Mutations in an antibody Fv modelled against a DUF3168 domain-containing protein

The target is a DUF3168 domain-containing protein from Bacillaceae.

Target sequence: MKLPINVVYDLLMNASEITSMINPDMIFKLYVPEEYHQIEHLPIVRINEISDYQEGFASDMPFSFVCSVQVDVWASTSKTLEQIQTVMDKLMAQNEWAQYSGGIDSDPDFNNTPRMYRRYRTTQQIDFN

Starting Fv, with the heavy and light chains each numbered sequentially: VH: EVQLVQSGAEVKKPGASVKVSCKASGYTLSKEILYWVRQAPGQGLEWIGEIRLGVNKINFNEKFKSRATLTVDTSTSTAYLELSSLRSEDTAVYYCARHYNAGYWGQGTLVTVSS VL: DIQMTQSPSSLSASVGDRVTITCKASQNIDLNVAWFQQKPGKAPKGLIRSADILESGVPSRFSGSGSGTDFTLTISSLQPEDFATYYCQQYYSSPSTFGQGTKVEIK

The two are predicted to dock like this:
């Protein structure tokens, strides 16, 4: 099985609607390298895994997991974050990743840059065969 | 600040091949999406294909798929378009461009195909 | 293939005029439109991406709008250096396609 962060990374990188708004070089898994903590690189995306959850199982049905991914976006303005949110949520929903949490704050460790986070989840079934 | 610098003009005979280079200056090609477009004399812009480095995917206009090859040499930050079995209607200026921040097209490479 | 139809094919305008160029897609392409300027003998230059996002270094008199099938490039106050041919591009589906161009001439 592909790691959830790799699934989401590939979805973003294959979507021209995303890569027209965000430099593909600025889409990272796990962490943003220190040399890119500069305002001229905005917008920046980071994809993190949130813990997988086992959901119970119905009689005669295989186990399933809830896979959750957080996508962080830093941008120079909240308007840019809103534009990215709209396109990203649509892309993720079209690929069966449901948005279930999100927010906007500022990042004191990055010049108080506006940051949006979006949490997406999907259910994967475990094939024991 | 970022430039795409293409190779010089070429004159070819029908049936030959041409390889046009596009070198990135001011940054390194790593996860870029580069596409190629041509413009025949007096005509509009025609998309040839693209290379998506971050996911190792190449998409072609079906018109060119049998004759075109797109490659990238990451060590030199240089992209290449090779077009084989040239015909006179392939006479055009060939451009490389970035998908993101498309203000930075290459300067163009004139390819002339004549007997 | 998605067809992009520009209107008008050409126009004449005076310095200071507001110029509007439209582009119609043959199907819904959401916001997947870019706009380019090409001067004679030069490579195209990107102006707008994602229908309304201004490329870096492009003067603020340029703006884009639209979604779905109908898109507009606007020059709020035409300048002498804006004499050029303008193209729209869809990148919603492969192959990417361009409009036929709009030539802007200064009176």
């Amino acid at each position: 099985m592909k790691l959830p962060i790799n699934v989401v990374y590939d979805l973003l990188m294959n979507a021209s609607e995303i890569t027209s708004m965000i430099n593909p070089d600025m889409i990272f898994k796990l962490y943003v390298p220190e040399e890119y903590h500069q305002i001229e690189h905005l917008p920046i995306v980071r994809i993190n895994e949130i813990s997988d959850y086992q959901e119970g199982f119905a009689s005669d049905m295989p186990f399933s997991f809830v896979c959750s991914v957080q996508v962080d976006v830093w941008a120079s303005t909240s308007k840019t974050l809103e534009q990215i949110q709209t396109v990203m949520d649509k892309l993720m929903a079209q690929n069966e990743w449901a948005q279930y949490s999100g927010g906007i704050d500022s990042d004191p460790d990055f010049n108080n840059t506006p940051r949006m986070y979006r949490r997406y989840r999907t259910t994967q079934q475990i094939d024991f065969n | 600040e970022v430039q795409l610098v293409q190779s010089g003009a070429e004159v070819k005979k029908p049936g030959a091949s041409v390889k046009v280079s596009c070198k990135a200056s001011g940054y390194t090609l790593s996860k870029e999406i580069l596409y190629w477009v041509r413009q025949a004399p007096g005509q509009g812009l025609e998309w040839i294909g693209e290379i998506r480095l971050g996911v190792n995917k190449i998409n072609f206009n079906e018109k060119f798929k049998s004759r075109a090859t797109l490659t990238v040499d990451t060590s030199t930050s240089t992209a290449y378009l090779e077009l084989s079995s040239l015909r006179s209607e392939d006479t055009a200026v060939y451009y490389c461009a970035r998908h993101y921040n498309a203000g930075y097209w290459g300067q163009g490479t004139l390819v002339t195909v004549s007997s | 293939d998605i067809q992009m139809t520009q209107s008008p094919s050409s126009l004449s305008a005076s310095v200071g005029d507001r110029v509007t160029i439209t582009c119609k897609a043959s199907q819904n392409i959401d916001l997947n439109v870019a706009w380019f300027q090409q001067k004679p003998g030069k490579a195209p230059k990107g102006l707008i991406r994602s229908a309304d996002i201004l490329e870096s270094g492009v003067p603020s008199r340029f703006s884009g709008s639209g979604s779905g099938t109908d898109f507009t490039l606007t020059i709020s106050s035409l300048q002498p250096e804006d004499f050029a041919t303008y193209y729209c591009q869809q990148y919603y589906s492969s192959p990417s396609t361009f409009g036929q161009g709009t030539k802007v001439e200064i009176k």

All structures and outcomes here are computed predictions for the binding interface, not measurements.

Design 1 introduces heavy S30R and light S50L, and predicted binding is improved. In CDR-H1, heavy R30 replaces a hydrogen bond to target D25 with a salt bridge and also hydrogen bonds to target Y36. In CDR-L2, light L50 gives up a hydrogen bond to target S20 but lies against E17 and M21. Both longer side chains reach more surface, so either may be responsible. This design becomes the incumbent.

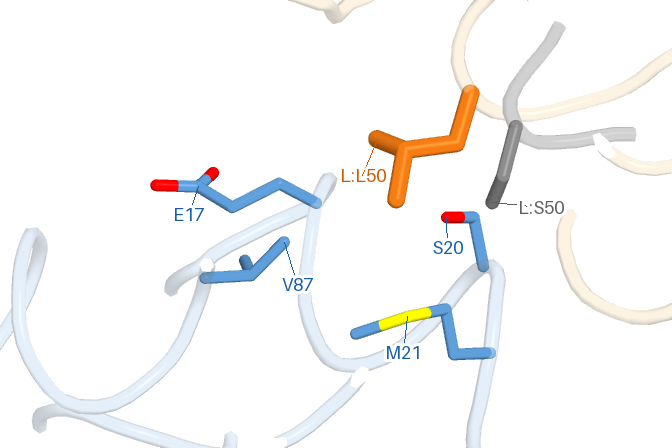
Light S50L near target E17, S20, M21 and V87, with the old side chain gray, the new one orange and target residues blue. The close-ups each come from a single predicted structure, whose polar contacts are dashed; the text goes by what most predictions agree on, which may be fewer bonds.

Design 2 combines heavy R30G with light Y91F and is inferior to the incumbent by the score. Glycine loses the salt bridge to target D25 and the bond to Y36. In CDR-L3, light F91 still touches target S20 but no longer S16. Contacts thin at both sites, and neither mutation is kept.

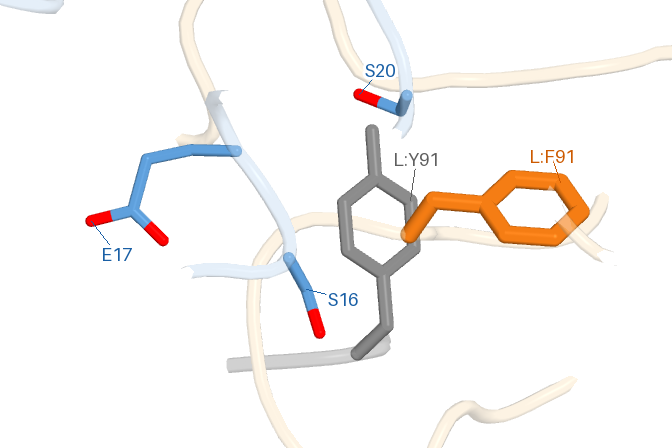
Light Y91F beside target S16, E17 and S20.

Design 3 carries heavy R30P and heavy Y100Q, which are expected to hurt greatly. The complex cannot be modelled reliably, so the new contacts are unknown. Proline restricts the backbone and cannot form a salt bridge, while glutamine lacks the CDR-H3 ring that covered target S20 through N23. Either could account for the decline.

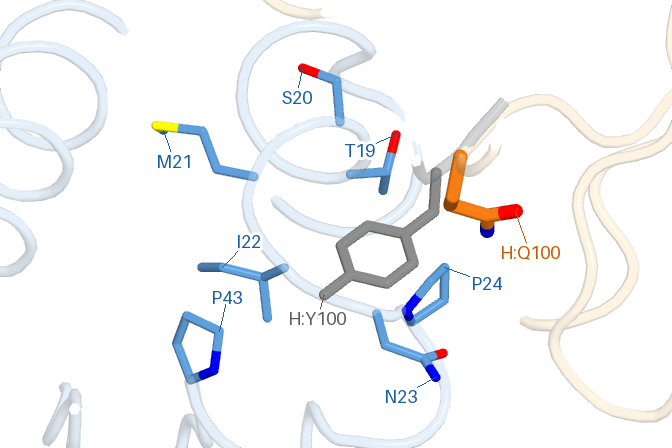
Heavy Y100Q with target residues T19 through P24 and P43.

Design 4 makes heavy K31L and heavy H99T, and predicted binding is sharply reduced. Again no trustworthy arrangement emerges. In the incumbent, heavy K31 rests against target M13, P24 and D25 and hydrogen bonds to the I27 backbone, while heavy H99 bonds to T19 and the S16 backbone. The shorter replacements probably cannot reproduce this network.

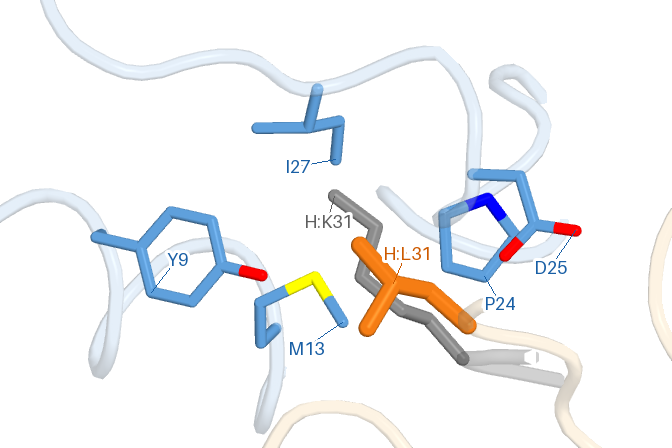
Heavy K31L among target Y9, M13, P24, D25 and I27.

Design 5, with heavy R52H and light Y91W, is inferior by the score. In CDR-H2, heavy R52 had hydrogen bonded to target S16 and the backbones of M13 and N14, whereas histidine reaches only M13. Light W91 trades close contact with target S16 and S20 for a backbone hydrogen bond to S16. Arginine's reach and multiple donors seem well suited here, although the two mutations are not separated.

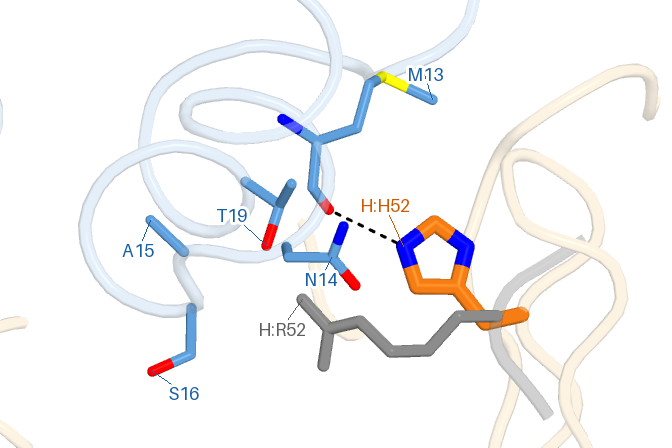
Heavy R52H next to target M13, N14, A15, S16 and T19.

Design 6 pairs heavy Y100R with light Y91N, and the pair is expected to hurt. Heavy R100 keeps target S20, I22 and N23 but loses M21. Light N91 only grazes target S16 and E17, and heavy H99 loses contact with S20. Removing both rings plausibly leaves this part of the target less well covered.

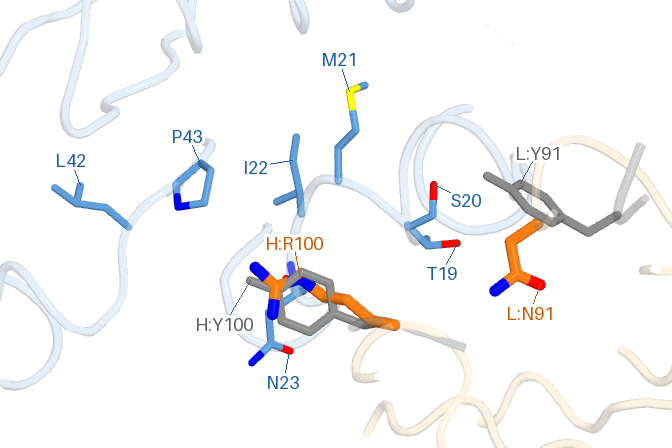
Heavy Y100R and light Y91N, shown with target T19 through N23, L42 and P43.

Design 7 makes heavy I33F alone, and predicted binding is reduced. Phenylalanine keeps the contact with target T19 and adds P24. However, heavy R52 loses its bond to the target M13 backbone, and light R49 no longer lies against S20. The larger ring may disturb its neighbours more than its extra contact repays.

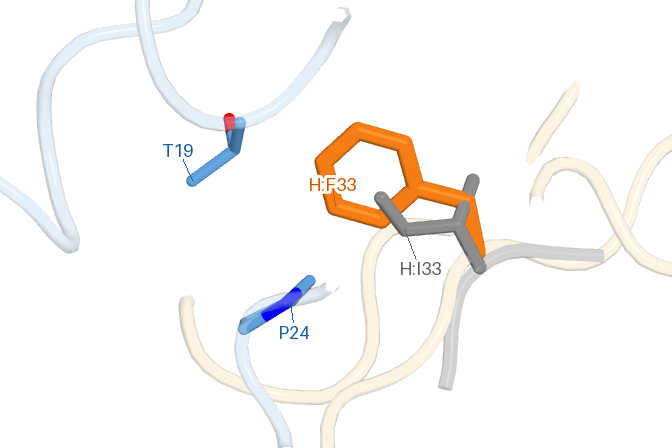
Heavy I33F near target T19 and P24, with the old binder overlaid on the new pose.

Design 8 introduces heavy V55I and light S94N and is superior by the score. In CDR-H2, heavy I55 retains target M13 and N14 and extends along the helix to D10. Heavy K57 gains a hydrogen bond to target N14, and light Y91 regains one to S20. Light position 94 makes no consistent target contact before or after, so isoleucine's extra carbon is the likelier cause, though it is not tested alone. Both mutations enter the new incumbent.

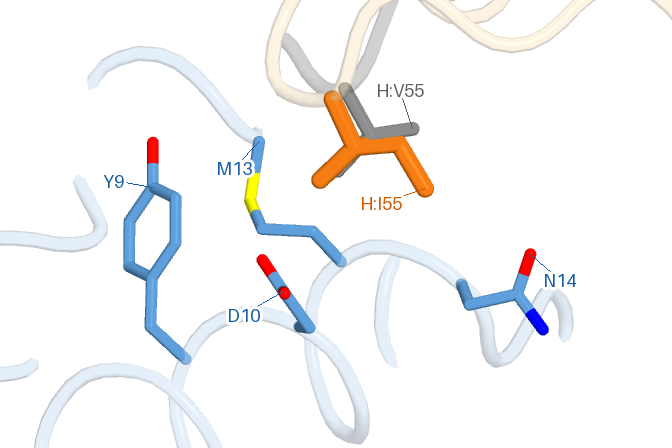
Heavy V55I against target Y9, D10, M13 and N14.

Design 9 carries only heavy K57N, which is expected to hurt. Asparagine hydrogen bonds to target N14 just as lysine did, and heavy I33 adds a contact with P24. The contacts do not explain this result, and lysine is retained.

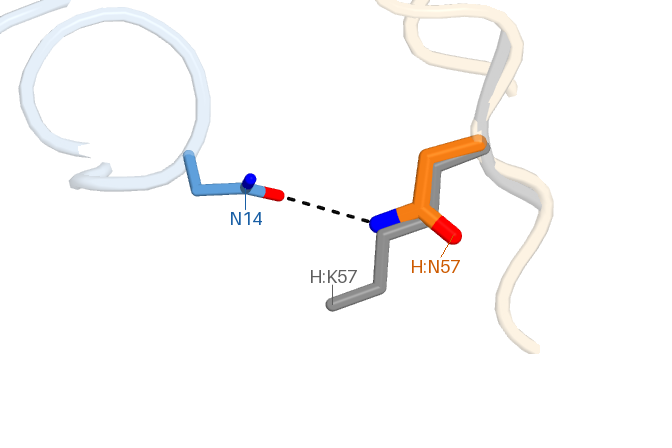
Heavy K57N beside target N14.

Design 10 combines heavy E32D and heavy I33L, and predicted binding is reduced. Heavy E32 had only brushed target D25, and heavy I33 had rested on T19, but neither replacement holds a contact. The Fv settles differently, and heavy K31 loses its hydrogen bonds to target D25 and I27 while gaining one to Y9. These conservative changes appear sufficient to displace CDR-H1.

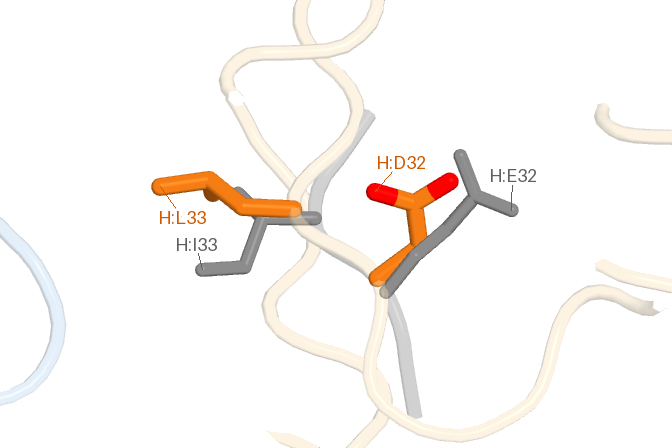
Heavy I33L and E32D, with the old binder overlaid on the new pose and no target residue near enough to draw.

Design 11 makes light N32K alone and is far inferior by the score. This CDR-L1 position goes from a glancing contact with target E17 to a salt bridge. Meanwhile, heavy R52 loses its contact with target N14 and its bond to S16, and heavy I55 loses D10. Accommodating the lysine may come at the expense of CDR-H2, showing that a new charge pair need not benefit the whole interface.

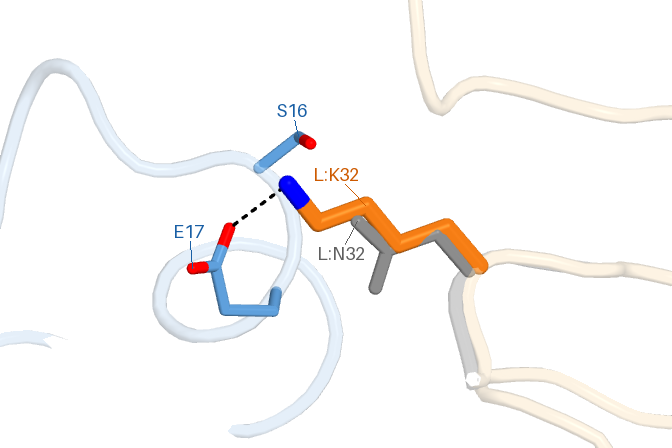
Light N32K with target S16 and E17.

Design 12 carries heavy I55P and light D52I, and predicted binding falls steeply. Heavy P55 touches target M13 and N14 but not D10, and heavy K57 loses its bond to N14. Light position 52 stays off the target in either form. Proline may distort CDR-H2 as well as shortening its reach, but an indirect effect of light I52 cannot be excluded.

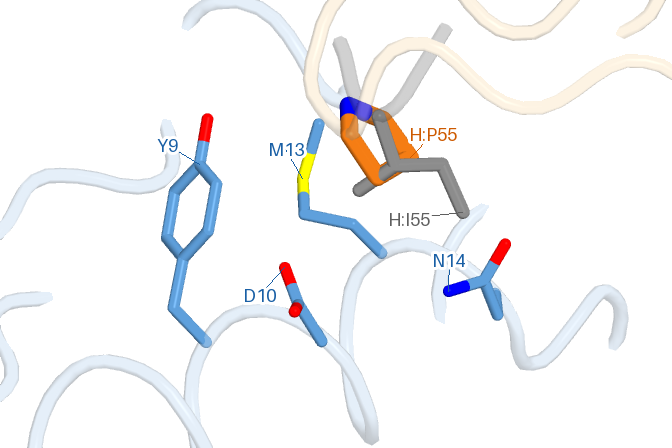
Heavy I55P alongside target Y9, D10, M13 and N14.

Design 13, with heavy K57R and light I53V, is expected to hurt. Heavy R57 keeps the hydrogen bond to target N14 and lies more closely against it, while light V53 loses a marginal contact with target M21. Such small differences offer no clear explanation, and the incumbent stands.

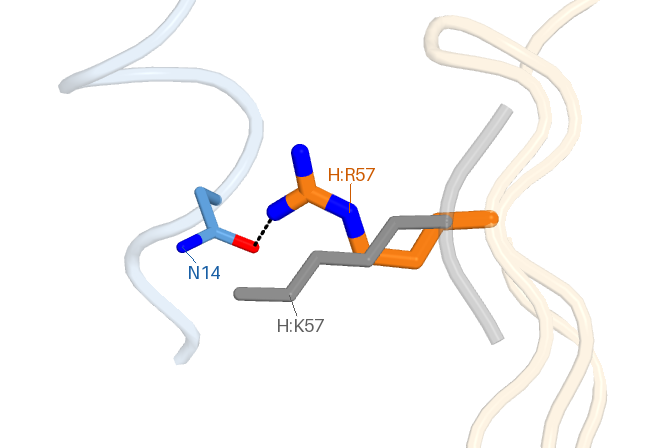
Heavy K57R next to target N14.

Design 14 makes light L50H alone, and predicted binding is improved. Histidine preserves leucine's contacts with target E17 and M21 and restores the S20 hydrogen bond that the original serine made. Heavy R52 also gains a bond to target T19, and heavy H99 bonds to the S16 and S20 backbones. A polar ring apparently supplies both the bulk and the hydrogen bonding this site can use. This design becomes the incumbent.

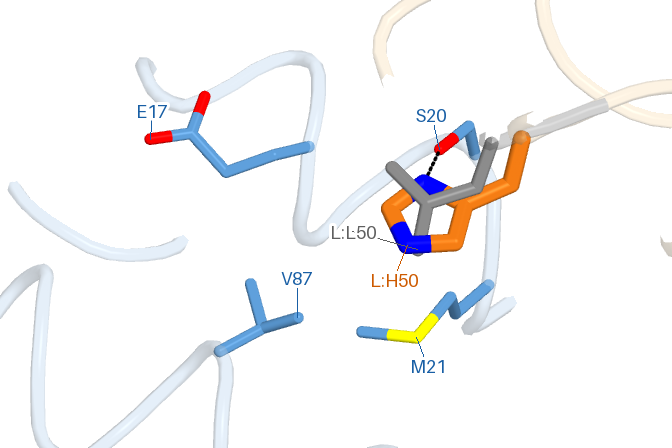
Light L50H among target E17, S20, M21 and V87.

Design 15 pairs light D30N with light Y91F and is inferior by the score. In CDR-L1, the salt bridge from light D30 to target K90 becomes a neutral hydrogen bond. Light F91 still lies against target S16 and S20 but lacks the hydroxyl that bonded to S20. Each mutation largely preserves shape while giving up a polar feature, and either may matter.

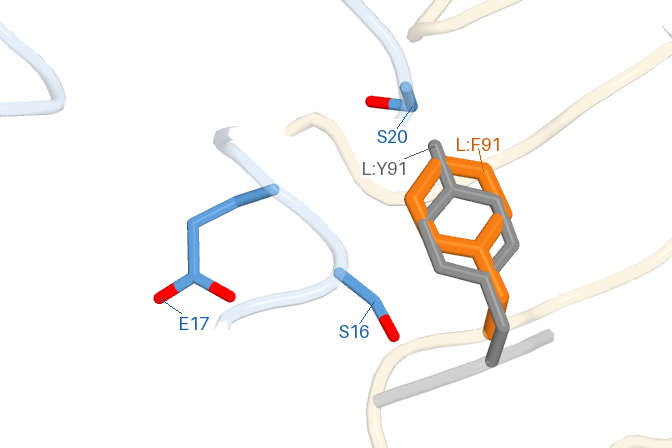
Light Y91F near target S16, E17 and S20.

Design 16 introduces heavy Y100W and light H50S, and predicted binding is reduced. Tryptophan covers the same target residues as tyrosine, S20 through P24. Light S50 keeps the bond to target S20 but loses E17 and M21, and heavy R52 loses its bond to T19. The contacts point toward the serine, though tryptophan may contribute.

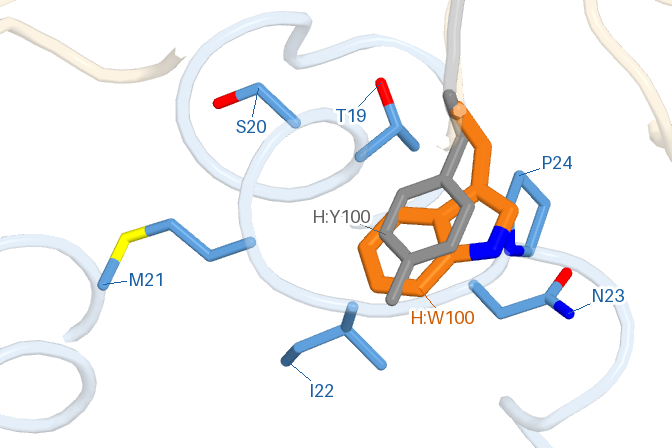
Heavy Y100W over target residues T19 through P24.

Design 17 combines heavy R30G and light H50S, which are expected to hurt. In this incumbent, heavy R30 rests against target D25 without the earlier salt bridge, and glycine leaves only a faint contact. Light S50 again bonds to target S20 without reaching E17 or M21. The decline is consistent with a preference for larger side chains at these positions.

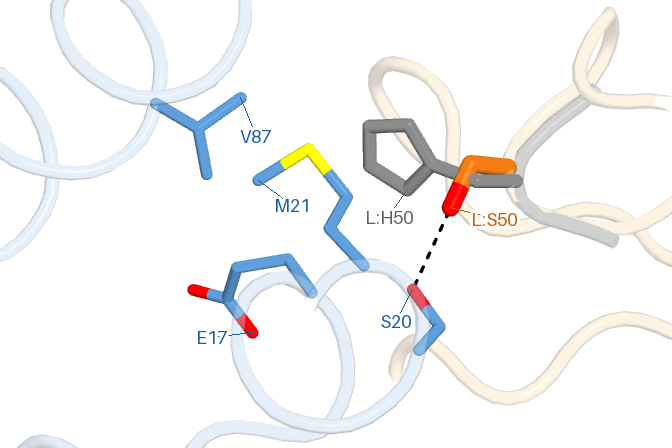
Light H50S with target E17, S20, M21 and V87.

The best design overall is design 14, whose predicted binding is greatly improved over the start and whose interface is modelled with confidence. It carries heavy S30R and V55I with light S50H and S94N.

Its sequence is: VH: EVQLVQSGAEVKKPGASVKVSCKASGYTLRKEILYWVRQAPGQGLEWIGEIRLGINKINFNEKFKSRATLTVDTSTSTAYLELSSLRSEDTAVYYCARHYNAGYWGQGTLVTVSS VL: DIQMTQSPSSLSASVGDRVTITCKASQNIDLNVAWFQQKPGKAPKGLIRHADILESGVPSRFSGSGSGTDFTLTISSLQPEDFATYYCQQYYSNPSTFGQGTKVEIK

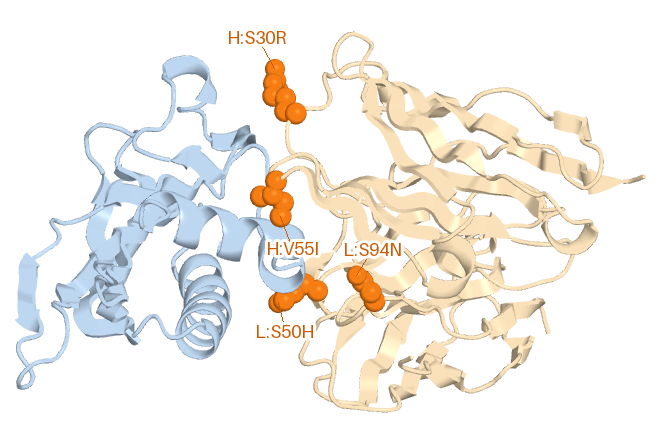
The whole final complex, with the target pale blue, the binder pale orange and side chains that differ from the start as orange spheres.

The predictions favor a binder that covers the helical target surface from Y9 to M21 and the following loop through D25. Around target S16, T19 and S20, they favor side chains that combine close contact with hydrogen bonding: arginine at heavy 52, histidine at heavy 99 and light 50, and tyrosine at light 91. Tyrosine at heavy 100 spans target S20 through P24. Isoleucine suits heavy 55, against target D10, M13 and N14, and heavy 33, against T19. At the edges, the favored residues are arginine and lysine at heavy 30 and 31 near target D25, lysine at heavy 57 for N14, and aspartate at light 30 for K90.

The clearest changes to avoid, because each is tested alone, are lysine at light 32, phenylalanine at heavy 33 and asparagine at heavy 57. Paired mutations also argue, less directly, against proline at heavy 30 or 55, shortening heavy 30, 31, 52 or 99 or light 50, and replacing either tyrosine. An added contact is most likely to help predicted binding when the hydrogen bonds around target M13 through S20 survive it.